The target is a copper-binding protein from an unclassified Sulfurimonas, possibly just one domain of it, and the binder is a nanobody of 122 residues.

Target sequence: MAATGTVKSIAANHESLRIFHDPIPSLKWPAMNMEFIVKDHNLTHTLEVGDKVKFEFIPGESGNMIVKIGK

Starting design: QVQLVESGGGSVQAGGSLRLSCAASGSDFSLLIMGWYRQAPGKQRELVAAINIIDYTEYADFVKGRFTISRDNAKNTVYLQMNSLKPEDTAVYYCKAIGYSLTPDAERYDYWGQGTQVTVSS

The predicted pose of the binder on its target:
């Protein structure tokens, strides 16, 4: 799933971040502040709170896992 | 509040098949991530399969290839087709639903069924 949004927080261990994402019509999701899971910590090491991002994620049972993210 | 009712469990010989169903009510089913878990005596509950709202599926390594998860949004039902059953598949199988509040500060909600027994004899 492709999405855009603004980084709201980054966990200290870089295992997750919160993004206020723009609406995602294909999921019927409005704009929401949501937690996203990060397994590859290299994806987030250049990100800061307040950054506007484009990202791809997989919605899933264990959470919404980031597969790509960038400014 | 989501309610989940499992059915289709029972006893079967090794190599046999069962189809589990889980009917959901109380929320928009098309917006729920659905899953099946199992718990054998003395073991922790473990994921078997999940299907998200765009039909992306996840399977535990131990069941991949033998079981198929599917959903029918018109019937508010998720299924688990279980083929080539083994005695080690004996467990209580639980339906799970995952939803989000769809509000600016989204909250995740998990809902569980009461479980259905599957017994596979050799």
């Amino acid at each position: 799933m492709a999405a855009t949004g603004t980084v709201k927080s980054i966990a200290a261990n870089h295992e997750s971040l919160r993004i206020f994402h723009d609406p995602i019509p294909s999921l019927k999701w409005p704009a929401m502040n949501m937690e996203f899971i990060v397994k590859d910590h290299n994806l987030t090491h250049t990100l800061e709170v307040g950054d506007k991002v484009k990202f791809e994620f997989i919605p899933g049972e264990s959470g919404n896992m980031i597969v790509k993210i960038g400014k | 509040q989501v309610q989940l009712v499992e059915s289709g469990g029972g006893s079967v010989q090794a190599g046999g098949s069962l189809r589990l169903s889980c009917a959901a009510s109380g929320s928009d089913f098309s917006l729920l991530i659905m899953g099946w878990y199992r718990q054998a005596p003395g073991k922790q509950r473990e994921l078997v399969a999940a299907i998200n709202i765009i039909d992306y599926t996840e399977y535990a390594d131990f069941v991949k290839g033998r079981f198929t998860i599917s959903r029918d949004n018109a019937k508010n039902t998720v299924y688990l087709q279980m083929n080539s059953l083994k005695p080690e598949d004996t467990a209580v199988y639980y339906c799970k639903a995952i939803g989000y509040s769809l509000t600016p500060d989204a909250e995740r909600y998990d809902y569980w069924g009461q479980g259905t027994q599957v017994t596979v004899s050799s």

Residues are numbered sequentially along each chain, without an antibody numbering scheme. All structures and binding effects here are a model's estimates, and none has been measured.

The starting design surrounds the target's Glu61: binder Lys96 forms a salt bridge to it, Tyr37 a hydrogen bond, and Ile98 packs against it. The CDR1 and CDR2 loops lie along the target's Ile58 to Gly60 and reach Leu27 and Lys28. CDR3 covers the target's Trp29, Met32 and Met34 and pairs its backbone with that of Asn33.

The first candidate carries Y56L and T103S. In CDR2, Tyr56 packs against the target's Ile58, while Thr103 in CDR3 only grazes Ala31 and Met32. Compared with the starting design, the pair produces about equivalent predicted binding and is not kept. Leu56 and Ser103 make only glancing contact, and binder Asp105 gains a hydrogen bond to the target's Asn33, which may offset the lost packing.

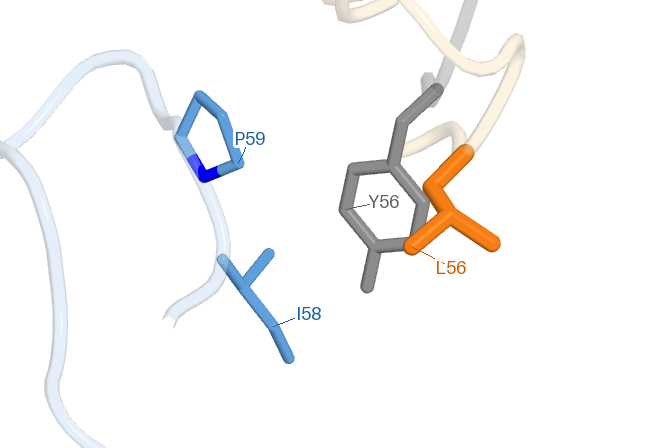
Y56L near target Ile58 and Pro59, with the old side chain gray, the new one orange and target residues blue. The close-ups each come from a single predicted structure, whose polar contacts are dashed; the text follows the consensus of the predictions, so the two can differ.

Next, Y56K is paired with Y100N in CDR3, where Tyr100 rests on the target's Trp29 and Met34 and hydrogen-bonds to Asn64. The result is far poorer predicted binding, with no reliable placement on the target. Two aromatic rings give way to polar side chains, probably ill suited to these hydrophobic surfaces, though their effects cannot be separated.

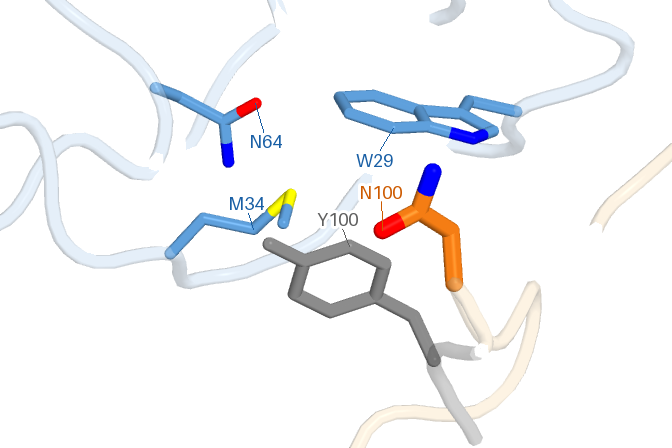
Y100N laid onto the earlier design's pose, with target Trp29, Met34 and Asn64.

P104S and R108H both alter CDR3. Pro104 shares a backbone hydrogen bond with the target's Asn33, and Arg108 bonds to the backbone of Glu61. With these in place, the binder is expected to bind much worse, and its position becomes uncertain. Histidine is shorter than arginine and mostly uncharged, so it may fail to reach Glu61, although serine could also contribute.

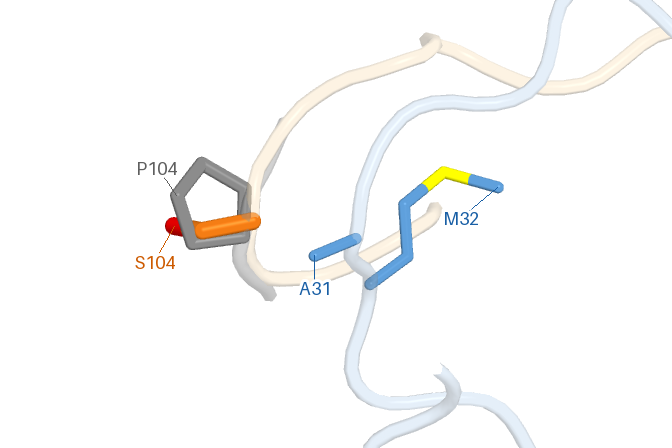
P104S beside target Ala31 and Met32.

Another candidate combines L32P in CDR1 with N52S in CDR2. Leu32 has no steady contact, whereas Asn52 hydrogen-bonds to the backbone of the target's Pro59. In silico, affinity is on par with the running best, still the starting design. Pro32 packs on the target's Trp29 and Pro59, but Ser52 loses the hydrogen bond. With other contacts shifting too, gains and losses may cancel.

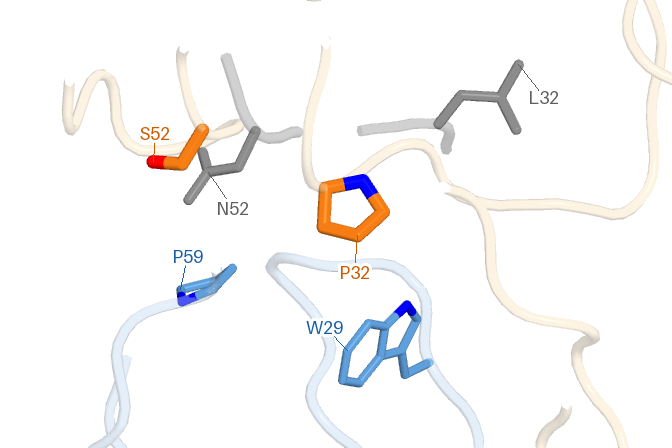
N52S and L32P with target Trp29 and Pro59.

L32P then appears with I33Q, which replaces a CDR1 isoleucine lying against the target's Pro59 and Gly60. Following these mutations, predicted binding is enhanced, and this becomes the running best. Pro32 takes over the packing on Pro59, while Gln33 stays on Gly60 and hydrogen-bonds to Glu61. Binder Ser30 and Asp105 gain hydrogen bonds, as Leu31 and Glu58 lose contacts. Proline may steady the loop while the amide suits the nearby carboxylate, but the credit belongs to the pair.

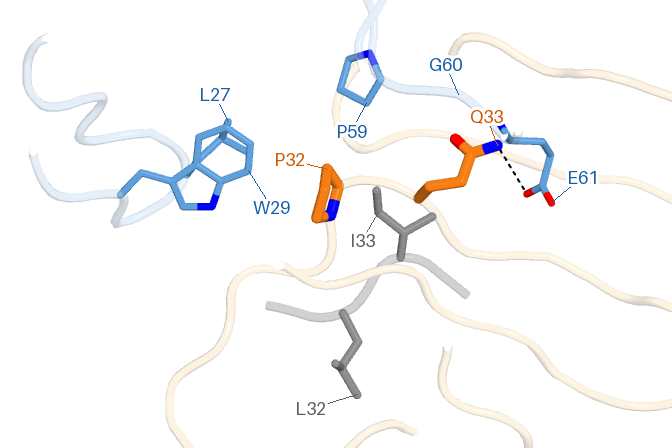
I33Q and L32P with target Leu27, Trp29, Pro59, Gly60 and Glu61.

On this background come N52W and I98L. Asn52 both bonds to and packs on the target's Pro59, and Ile98 in CDR3 lies against Glu61. Compared with the running best, they produce far looser predicted binding and no dependable pose. Tryptophan may be too bulky for asparagine's place, and leucine's different branching could disturb the fit around Glu61.

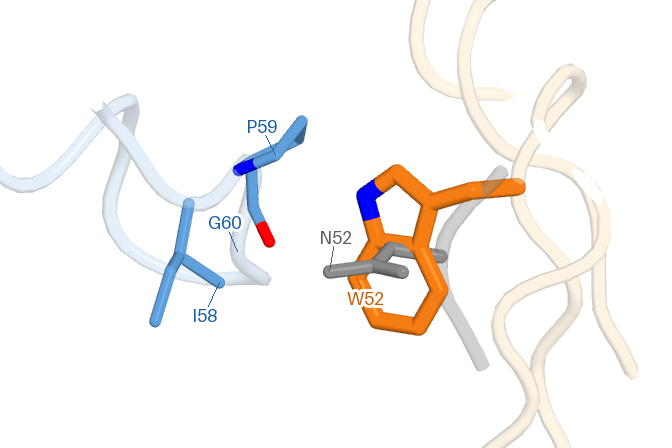
N52W beside target Ile58, Pro59 and Gly60.

N52F changes the same asparagine, together with S101F at a CDR3 serine that just brushes the target's Met32. The outcome is much poorer predicted binding, and the model cannot settle on a complex. Phenylalanine cannot supply the side-chain hydrogen bond to Pro59, and either new ring might crowd the interface.

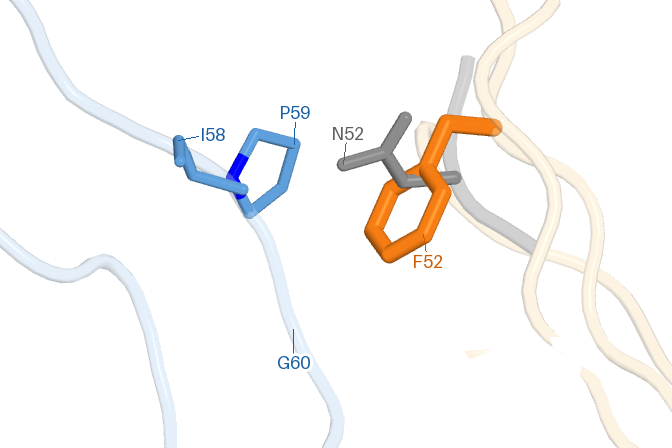
N52F beside target Ile58, Pro59 and Gly60.

P104L is tried alone, at the proline whose backbone pairs with the target's Asn33. With leucine in place, the binder is expected to bind better, and the mutation is carried forward. The backbone bond persists and no new contact appears, so the contacts leave the gain unexplained. They do show that this pairing needs no proline.

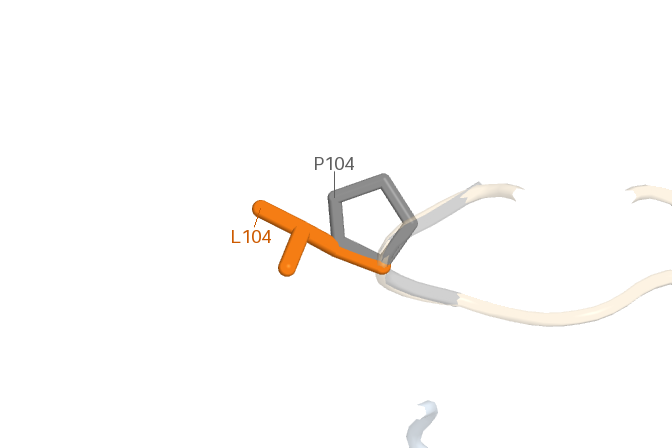
P104L, with no target residue close enough to draw.

S30T and G99A follow. Ser30 in CDR1 packs on the target's Leu27 and bonds to its backbone, while Gly99 in CDR3 has no lasting contact. Computed affinity improves over the running best, and both are kept. Thr30 repeats serine's contacts and Ala99 makes no steady ones. Each adds a methyl group that might restrict loop motion, but the contacts reveal no cause.

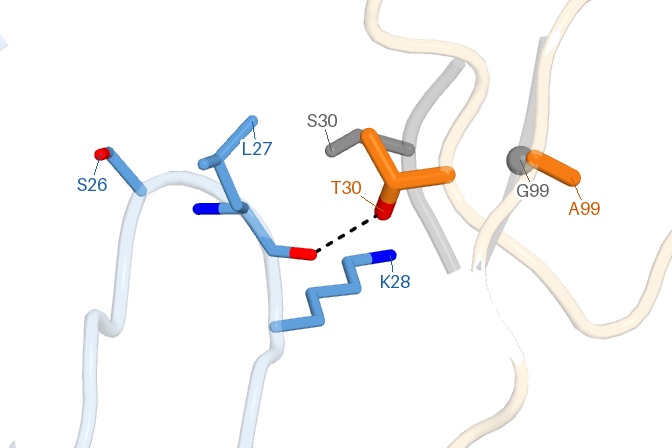
S30T and G99A with target Ser26, Leu27 and Lys28.

The next candidate joins N52K, at the asparagine on the target's Pro59, to L104M. By now Leu104 packs against the target's Phe20 as well as pairing with Asn33. Following these mutations, predicted binding is sharply reduced. Lys52 keeps the bond to Pro59 and reaches Ile58, but Met104 loses Phe20. Binder Pro32, Tyr37 and Tyr56 lose packing contacts, and binder Asp110 comes close to the like-charged Glu61. Preserving the hydrogen bond seems insufficient when the surrounding fit shifts.

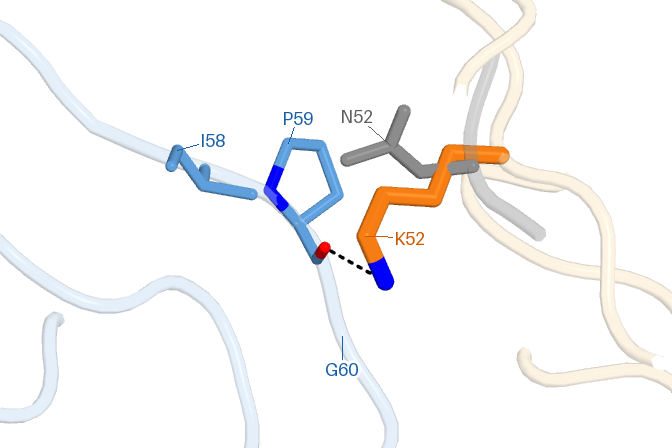
N52K beside target Ile58, Pro59 and Gly60.

N52V accompanies L102I, which changes a CDR3 leucine spread across the target's Trp29, Pro30 and Met32. Against the running best, the pair produces far looser predicted binding. Val52 touches Pro59 without a hydrogen bond, Ile102 retains only Pro30, and binder Gln33 loses its bond to Glu61. Branching nearer the backbone may deny isoleucine the reach of leucine.

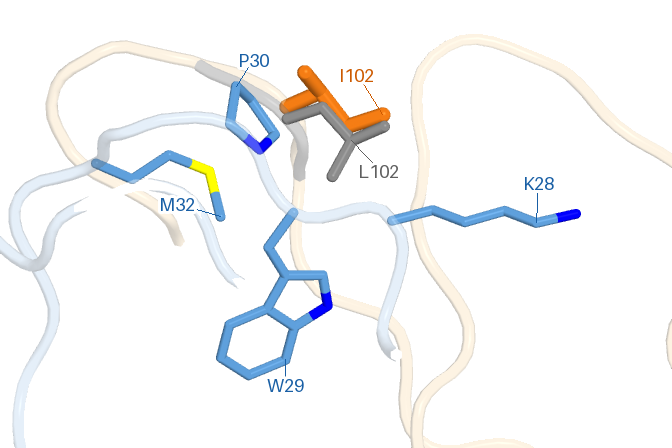
L102I with target Lys28, Trp29, Pro30 and Met32.

K96G and Y100Q replace the lysine salt-bridged to the target's Glu61 and the tyrosine contacting Trp29, Met34 and Asn64. The prediction is much poorer binding, without a trustworthy pose. Glycine cannot balance the buried-looking acid group, and glutamine lacks a broad ring for packing. Either loss could be responsible.

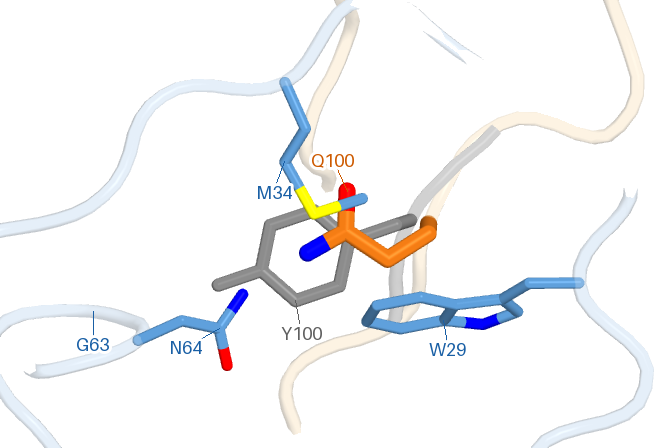
Y100Q laid onto the earlier design's pose, with target Trp29, Met34, Gly63 and Asn64.

N52I and L102H revisit the residues that contact the target's Pro59 and its Trp29, Pro30 and Met32 patch. With both in place, the binder is expected to bind far worse and finds no convincing position. The likely problem is mismatched chemistry, with a hydrocarbon replacing a hydrogen-bond donor and a polar ring facing a greasy surface.

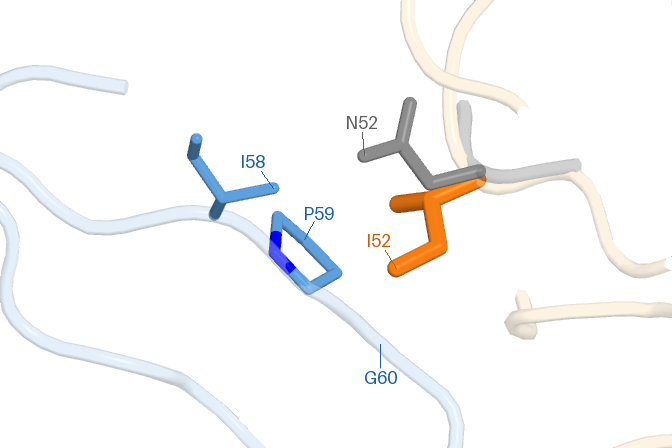
N52I laid onto the earlier design's pose, with target Ile58, Pro59 and Gly60.

P32W is combined with D105Q. Pro32 sits against the target's Trp29 and Pro59, while Asp105 in CDR3 forms a salt bridge with Arg18 and a hydrogen bond with Asn33. In silico, affinity declines steeply, and the binding geometry is unresolved. Tryptophan may overfill the space that proline occupies, and neutral glutamine cannot maintain the salt bridge.

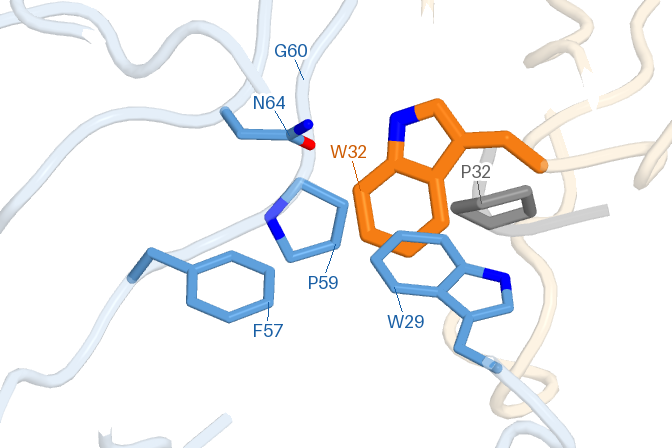
P32W with target Trp29, Phe57, Pro59, Gly60 and Asn64.

E58D and S101T alter two peripheral residues: Glu58 in CDR2 skims the target's Glu61, and Ser101 skims Met32. Following these mutations, predicted binding is enhanced, giving a new running best. Asp58 makes no steady contact and Thr101 remains marginal, while binder Gln33 loses its bond to Glu61 and Tyr37 its packing there. The shorter acid may ease repulsion from Glu61, though the contacts do not establish this.

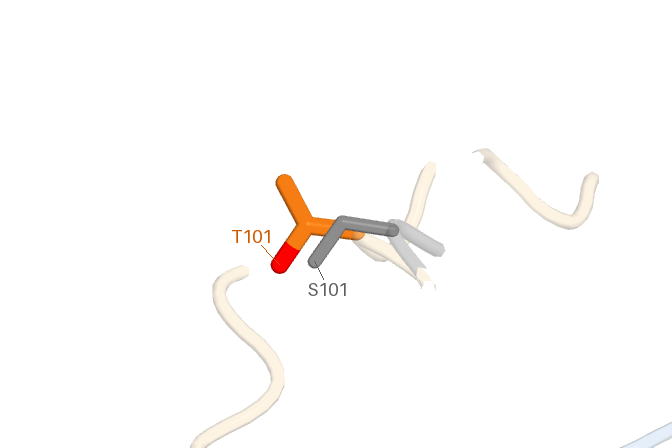
S101T, with no target residue close enough to draw.

Y56S and A106V replace the tyrosine on the target's Ile58 and a CDR3 alanine that packs on Met32 and Met34 and bonds through its backbone to Arg18 and Asn33. Compared with the running best, they produce far looser predicted binding. Ser56 leaves Ile58, and Val106 keeps its contacts except the bond to Arg18. Binder Tyr100 gains contacts, but Pro32 loses its packing and Tyr37 its bond to Glu61. Lost coverage and a bulkier residue at 106 may together shift the fit.

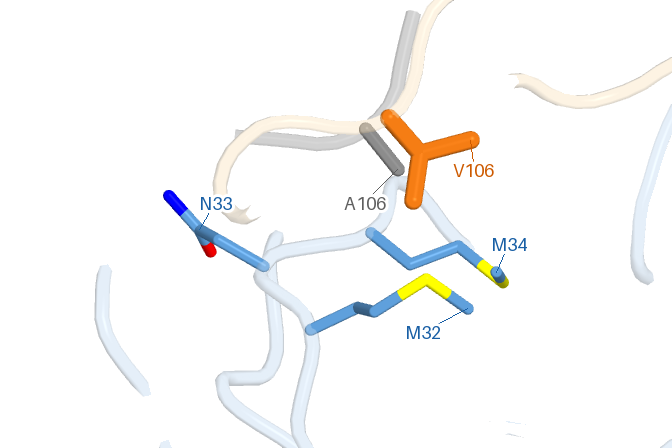
A106V with target Met32, Asn33 and Met34.

The best design overall carries S30T, L32P, I33Q, E58D, G99A, S101T and P104L. It is predicted to bind far better than the starting design, with a confidently modelled interface.

Final design: QVQLVESGGGSVQAGGSLRLSCAASGSDFTLPQMGWYRQAPGKQRELVAAINIIDYTDYADFVKGRFTISRDNAKNTVYLQMNSLKPEDTAVYYCKAIAYTLTLDAERYDYWGQGTQVTVSS

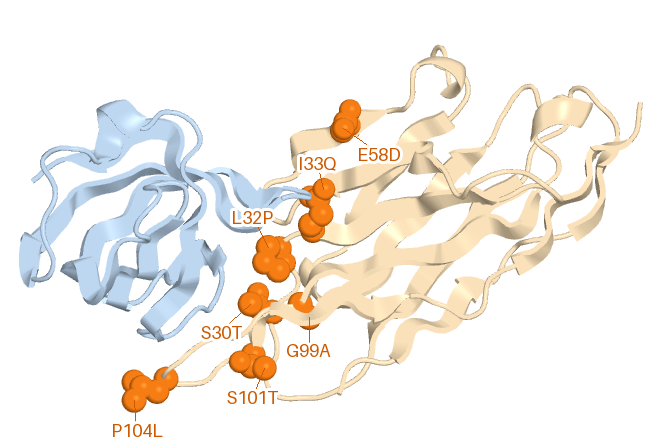
The final complex, with the target pale blue, the binder pale orange and side chains that differ from the start as orange spheres.

The predictions favor a binder that meets the target's Glu61 with a positive charge at Lys96, supported by Tyr37, Ile98 and Arg108. Along the target's Ile58 to Gly60, they favor compact Pro32 paired with Gln33, a small hydrogen-bond donor at Asn52, and a sizeable hydrophobic side chain at 56. The target's Met32 and Met34 suit aromatic Tyr100, aliphatic Leu102 and small Ala106, while its Asn33 takes backbone bonds from Leu104 and Ala106 and a hydrogen bond from Asp105.

The changes to avoid appear to be bulky or hydrophobic residues at binder position 52, polar replacements at 100, reshaping Leu102, and removing the charges at 96, 105 or 108. Each was tried alongside another mutation, so these lessons remain inferences. Around those anchors, the predictions favor modest changes that preserve the main contacts and keep additional negative charge away from the target's Glu61.